The target is the 16S rRNA m(2)G 1207 methyltransferase of Piscibacillus halophilus: MSDHYYSEKPTSKRNPSQFQTTLSSITLNFHSDEGVFSKKQVDFGTKTLVEHFKQPEDKGNLLDLGCGYGVIGITLAKRYPDHHVVMVDVNERAVELTKKNCEQNDVQNAEVLQSDGVAEVKDRQFNAVITNPPFRAGKKVVHQMVEDSFDVLNDQGELWVVVQKKQGAPSLKGKMESVFGNAEVVVRNKGYYVLRAIKFDSDIPV

The starting design is a 76-residue minibinder: SEQLEELRAMLEEIAETEELIADYERKGREAGPDDPDAADNEYERRHLVIFLGELLREFAEAAPEYARDLAARLRQ

The two are predicted to dock like this:
């Protein structure tokens, strides 16, 4: 029986691979696994998100929510050494790969946790949450990530999401508008949308 | 020109969004009264329509400025 990408305890065969890539002008090496992710290149949505993300001005914590094998979080940790990057995934195999990838790329300002969404980090506060949502997990799970992200963000903290239009980018933007009072399309690139919402402690919608 | 390429991209986005809306409208017409996806499909359709309105507003702001700029250049 093949494992699904977001299972906590996958049962598929491990099929390790490695590849090198350049993101945000940083050359990185990644271990991957055929049973979890593409083993040849970075997902285009993830690349688009990382290339357009802008760090918060204040130093602090960044959350890579659903980190996979660590592409977003590791890239941000290398690009922004003055920030601390927390990477979480429910998938045990993803967490293992991400830890290995942190070591391989000499990442020193990050930590990796197995977590069902924000469950293991709900007592922390973040200046940004960055995510390529697991659309295979279903719309309910993806929209819940929006609510959970709001709860762990500091005042003026930001949620950054990449999603395809055909995978529900407009409805996700609507969910972000409902929860945050705002949402914008930062970029549209080949059917991928980078969405951004800012948390204000005001109750007044934007 | 760069302005023209931006307008082309806007029109492509509008057309793609219209196609998705049409797909959801078709799903609604073909659904039986007990279709378990009917509410979710209508939710997605509504948000696509809202999004199309945003795209059309952006295009309506950009296109007249380009047309006036082009006309001015062609008179030189």
């Amino acid at each position: 029986m093949s494992d699904h990408y977001y299972s906590e305890k996958p049962t598929s065969k491990r099929n390790p691979s490695q590849f090198q890539t350049t993101l945000s002008s940083i050359t990185l090496n990644f271990h991957s696994d055929e049973g979890v992710f593409s083993k040849k290149q970075v997902d285009f949505g993830t690349k688009t998100l990382v290339e357009h993300f802008k760090q918060p001005e204040d130093k602090g914590n960044l959350l890579d929510l659903g980190c996979g094998y660590g592409v977003i979080g590791i890239t941000l940790a290398k690009r922004y050494p003055d920030h601390h990057v927390v990477m979480v995934d429910v998938n045990e195999r993803a967490v293992e790969l991400t830890k290995k990838n942190c070591e391989q790329n000499d990442v020193q300002n990050a930590e990796v946790l197995q977590s069902d969404g924000v469950a293991e980090v709900k007592d922390r506060q973040f200046n940004a949450v960055i995510t390529n949502p697991p659309f295979r997990a279903g719309k309910k799970v993806v929209h819940q990530m929006v609510e959970d992200s709001f709860d762990v963000l500091n005042d003026q903290g930001e949620l950054w999401v990449v999603v395809q239009k055909k995978q529900g980018a407009p409805s996700l933007k609507g969910k972000m508008e409902s929860v945050f009072g705002n949402a914008e399309v930062v970029v549209r690139n080949k059917g991928y949308y980078v969405l951004r919402a800012i948390k204000f402690d005001s109750d007044i919608p934007v | 020109s760069e302005q023209l390429e931006e307008l082309r991209a806007m029109l492509e986005e509008i057309a793609e969004t219209e196609e998705l809306i049409a797909d959801y409208e078709r799903k609604g017409r073909e659904a039986g009264p007990d279709d378990p996806d009917a509410a979710d499909n209508e939710y997605e359709r509504r948000h696509l329509v809202i999004f199309l309105g945003e795209l059309l507003r952006e295009f309506a702001e950009a296109a007249p400025e380009y047309a006036r700029d082009l006309a001015a250049r062609l008179r030189q």

The site is rich in positive charge. Target Lys139 and Lys173 sit in helices, Lys165 and Lys166 in a loop, and Arg188 in a strand, while Pro170, Ser171 and Tyr193 offer packing surfaces or hydrogen bonds. The binder's first helix lies mainly against the loop, and its second spans the rest. Every structure and binding effect described here is a computational prediction, not a measurement.

## Leu55 to Ala

Versus the starting design, our current lead, the Leu55 to Ala variant is probably an equally good binder. Leu55, in the second helix, only grazes target Arg188, and alanine makes no lasting contact, so there seems little to lose. Binder Glu13 gains a salt bridge to that arginine. The change is not kept.

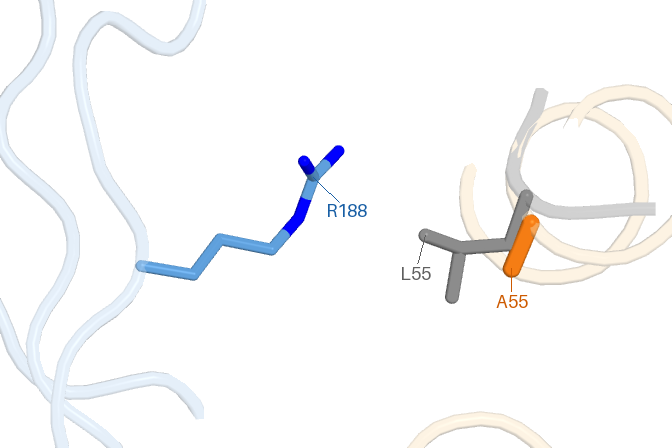
Leu55 to Ala beside target Arg188, with the old side chain gray, the new one orange and the target blue. Dashes in these pictures mark polar contacts in a single prediction; the text counts only contacts that most of the models share.

## Tyr43 to Asp and Phe51 to Asp

With Tyr43 to Asp and Phe51 to Asp, the binder likely ranks above the current lead. Both sit in the second helix. Position 43 trades packing against target Ser171 for a salt bridge to Lys139. Asp51 still rests against target Pro170 and Tyr193, as phenylalanine does, and adds a salt bridge to Arg188 and a hydrogen bond to Tyr193. Binder Leu48 now reaches target Lys165, and binder Glu54 and Leu55 engage Arg188.

Matching the site's charge plausibly explains the gain, though neither change can be credited alone. Both carry forward.

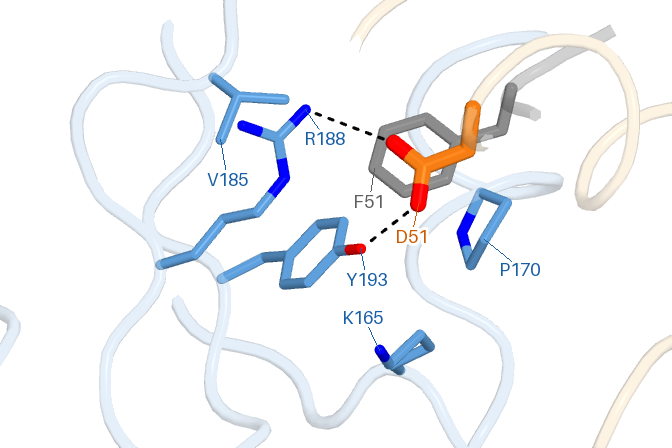
Phe51 to Asp among target Lys165, Pro170, Arg188 and Tyr193.

## Glu44 to Ile and Glu58 to Asp

Following Glu44 to Ile and Glu58 to Asp, the design is predicted to bind far more weakly than the current lead. Isoleucine cannot make Glu44's salt bridge to target Lys139 or its hydrogen bond to Ser171. Farther along the second helix, the shorter Asp58 loses the bridge to target Arg188, and binder Glu54 also lets go of target Lys173. Binder Asp40 and Asp43 pick up Glu44's former partners, apparently without making up the loss. Both changes are dropped.

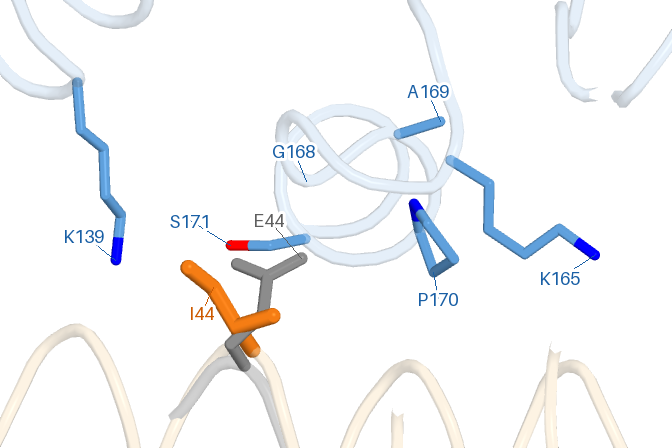
Glu44 to Ile near target Lys139, Pro170 and Ser171.

## Leu55 to Met

Under the Leu55 to Met variant, interaction with the target is expected to be about unchanged. Methionine, another medium-sized hydrophobic residue, lies against target Arg188 as leucine now does. Binder Glu13 loses its hydrogen bond to target Tyr193, and binder Glu44 its bridge to Lys139, at no evident net cost. Leucine stays.

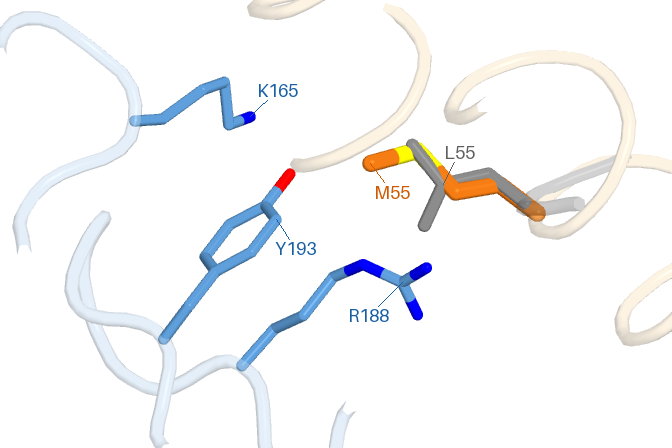
Leu55 to Met with target Lys165, Arg188 and Tyr193.

## Glu13 to Asp and Leu55 to Tyr

For Glu13 to Asp plus Leu55 to Tyr against the current lead, the prediction is much weaker binding. In the lead, Glu13 of the first helix holds target Lys165 through a salt bridge and a backbone hydrogen bond, and also hydrogen-bonds to Tyr193. Both Glu13 and Leu55 touch target Arg188. The variant cannot be placed reliably on the target, and this pair alone does not tell us which change is responsible. It is set aside.

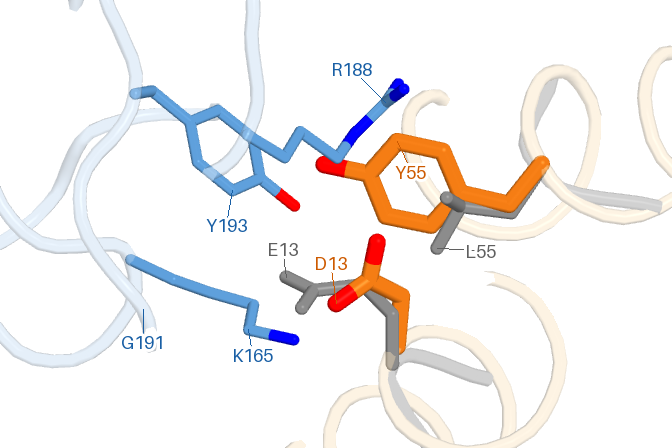
Glu13 to Asp and Leu55 to Tyr, laid onto the earlier design's pose beside target Lys165, Arg188 and Tyr193.

## Glu13 to Tyr

Versus the current lead, the Glu13 to Tyr variant is probably a far weaker binder. No dependable bound arrangement emerges. Tyrosine removes the negative charge beside target Lys165, and its ring may be too bulky for the space near Arg188 and Tyr193. The lead stands.

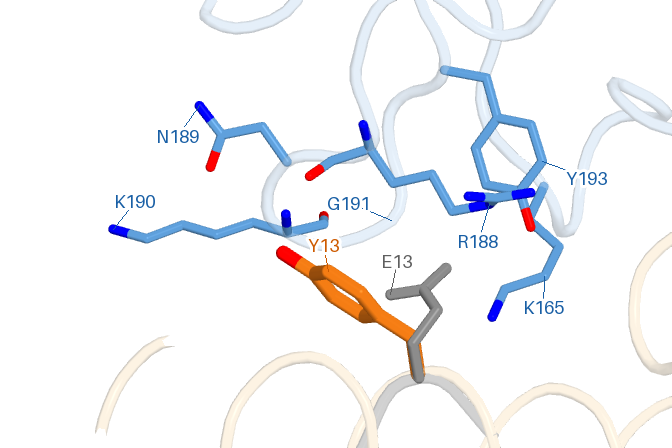
Glu13 to Tyr, laid onto the earlier design's pose near target Lys165, Arg188 and Tyr193.

## Glu13 to Asp

With Glu13 to Asp alone, the binder likely ranks above the current lead. Of glutamate's contacts, aspartate retains only the backbone hydrogen bond to target Lys165, and binder Leu48 slips off target Pro170. The contacts therefore do not explain the improvement.

Asp13 carries forward. Since it helps by itself, the earlier setback with Asp13 and Tyr55 points to the tyrosine, at least in that combination.

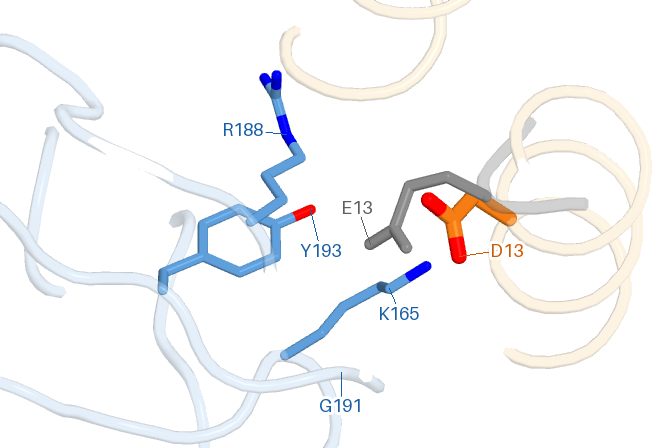
Glu13 to Asp with target Lys165, Arg188 and Tyr193.

## Asp51 to Pro and Glu54 to Asp

Following Asp51 to Pro and Glu54 to Asp, modelled binding is far weaker than for the current lead. The variant's placement is uncertain, so we reason from the old contacts. Proline cannot reproduce Asp51's polar bonds to target Arg188 and Tyr193, and it tends to disrupt helices. Shortening Glu54 may also strain its salt bridges to target Lys173 and Arg188. Neither change is kept.

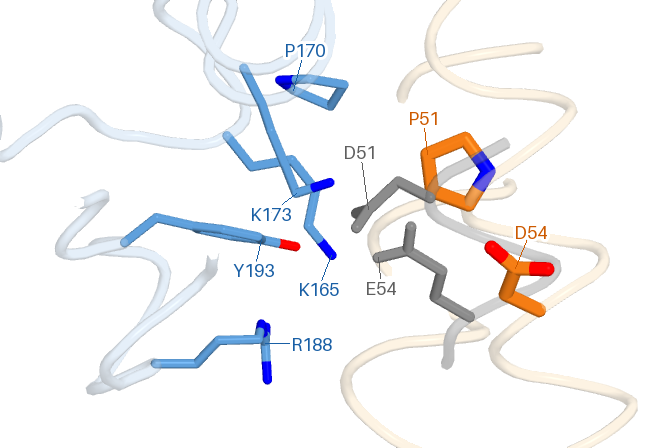
Asp51 to Pro and Glu54 to Asp among target Pro170, Lys173, Arg188 and Tyr193.

## Asp40 to Phe

Under the Asp40 to Phe variant, interaction is predicted to be strongly disfavoured relative to the current lead. Asp40, in the second helix, hardly meets target Lys139, whereas phenylalanine packs against it. That added contact does not account for the decline. Perhaps an acid near this lysine helps even without a steady salt bridge. Asp40 remains.

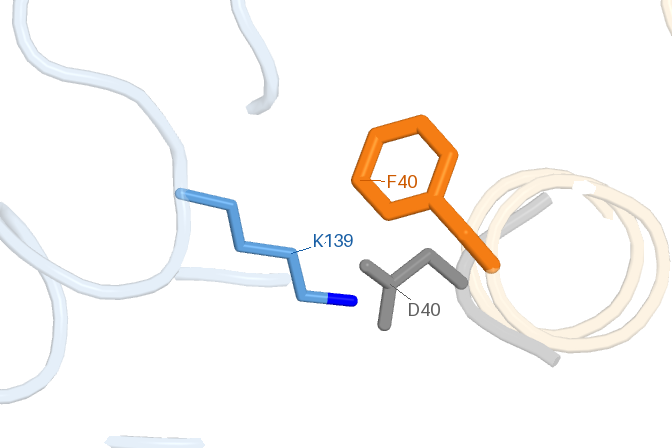
Asp40 to Phe beside target Lys139.

## Glu54 to Lys

For Glu54 to Lys against the current lead, computed binding is much weaker. Glu54 bridges target Lys173 and Arg188, and lysine would put a positive charge between them. Repulsion is a reasonable inference, although the variant yields no trustworthy complex to inspect. Glutamate is retained.

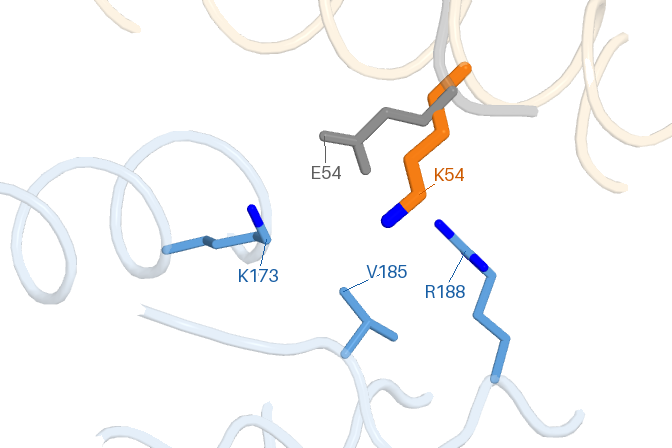
Glu54 to Lys with target Lys173, Val185 and Arg188.

## Glu58 to Lys

Versus the current lead, the Glu58 to Lys variant is probably the weaker binder. The salt bridge to target Arg188 gives way to a glancing contact, while binder Leu48 regains target Pro170. This charge reversal costs less than the one at position 54, possibly because Glu58 has only the arginine as a partner. It is not adopted.

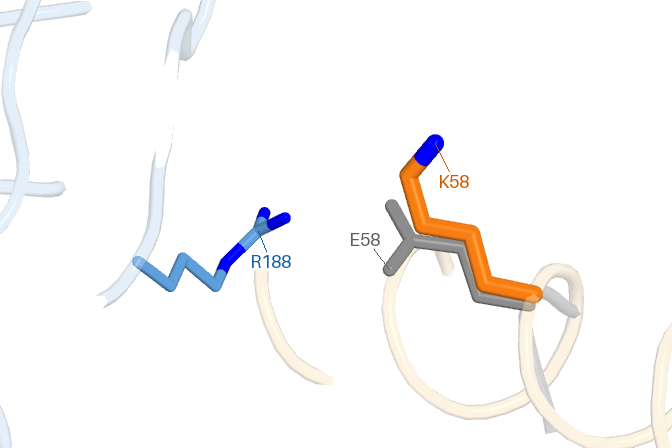
Glu58 to Lys beside target Arg188.

## Asp51 to Asn

With Asp51 to Asn, the binder likely ranks far below the current lead. Asparagine is nearly the same size and preserves both the packing against target Pro170 and Tyr193 and the hydrogen bond to Tyr193. What disappears is the salt bridge to Arg188, which strongly suggests that charge matters here. Asp51 stays.

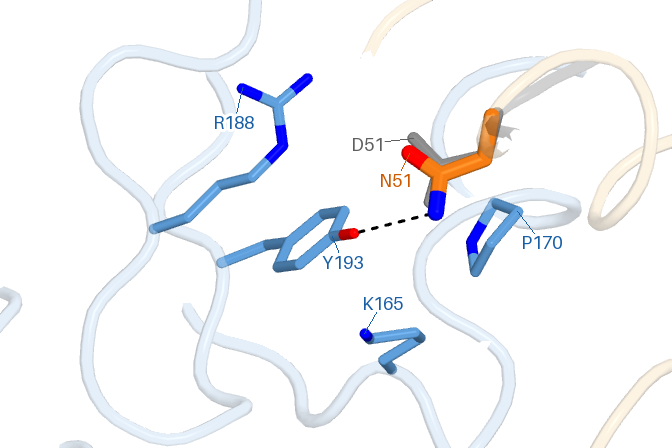
Asp51 to Asn among target Pro170, Arg188 and Tyr193.

## Thr17 to Ser

Following Thr17 to Ser, the design is expected to bind more strongly than the current lead. Serine keeps this first-helix position's hydrogen bond to target Lys165, and binder Leu48 recovers its packing against target Pro170. Removing threonine's methyl group may let the helices settle more comfortably. Ser17 carries forward.

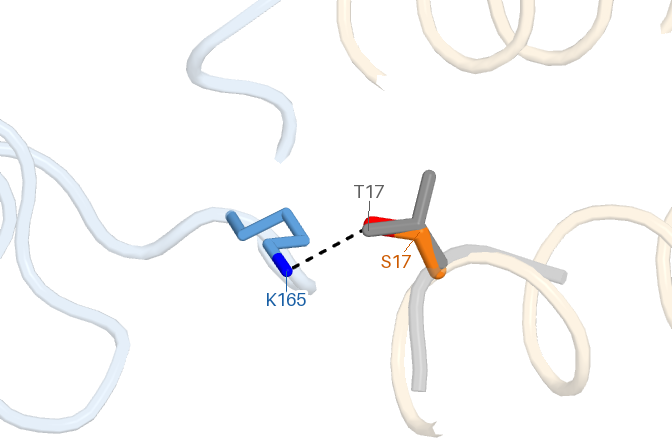
Thr17 to Ser beside target Lys165.

## Leu20 to Ala

Under the Leu20 to Ala variant, the modelled interaction is strongly disfavoured compared with the current lead. Leu20, in the first helix, lies against target Lys165 and Lys166. Lysines have long hydrocarbon stems beneath their charged tips, which can suit a hydrophobic partner. Alanine seems too short to reach them, and binder Leu48 also loses target Pro170. Leucine is kept.

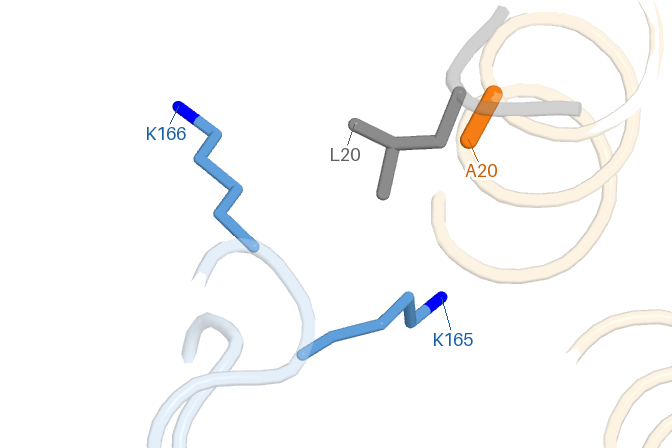
Leu20 to Ala with target Lys165 and Lys166.

## Leu55 to Gly

For Leu55 to Gly against the current lead, the prediction is weaker binding. Packing against target Arg188 mostly vanishes, though binder Glu16 gains packing against target Lys165. Because alanine is tolerated here in the starting design, glycine's poor helix-forming tendency may matter alongside the lost contact. The change is discarded.

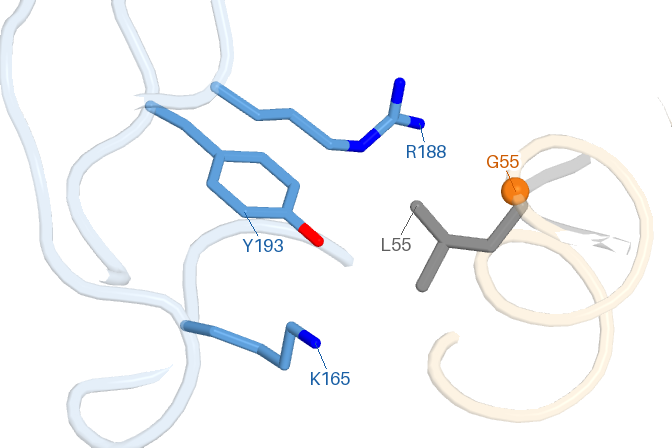
Leu55 to Gly near target Lys165, Arg188 and Tyr193.

## What the target wants

The best design combines Glu13 to Asp, Thr17 to Ser, Tyr43 to Asp and Phe51 to Asp. It has a confidently modelled interface and is predicted to bind far better than the start: SEQLEELRAMLEDIAESEELIADYERKGREAGPDDPDAADNEDERRHLVIDLGELLREFAEAAPEYARDLAARLRQ

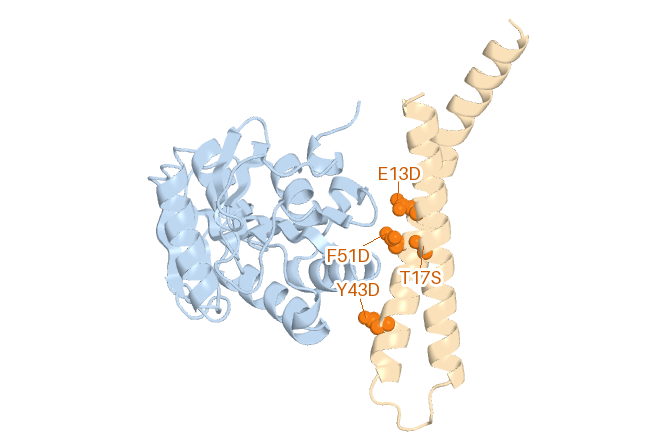
The final complex, with the target pale blue, the binder pale orange and the side chains that differ from the start as orange spheres.

The predictions favour an acidic face on the binder's second helix. Asp43 and Glu44 pair with target Lys139, while binder Asp51, Glu54 and Glu58 gather around target Arg188, with Glu54 also reaching Lys173. Binder His47 and Leu48 cover target Pro170, and leucine or methionine suits position 55. On the first helix, the predictions favour short Asp13 and Ser17 alongside Glu16 at target Lys165, with hydrophobic Leu20 against the loop lysines.

They argue against neutralising binder position 51, reversing the charge at 54 or 58, trimming Leu20 to alanine, or putting glycine at 55. The aromatic residues tried at 13, 40 and 55 are also best avoided, as are the pairs Ile44 with Asp58 and Pro51 with Asp54.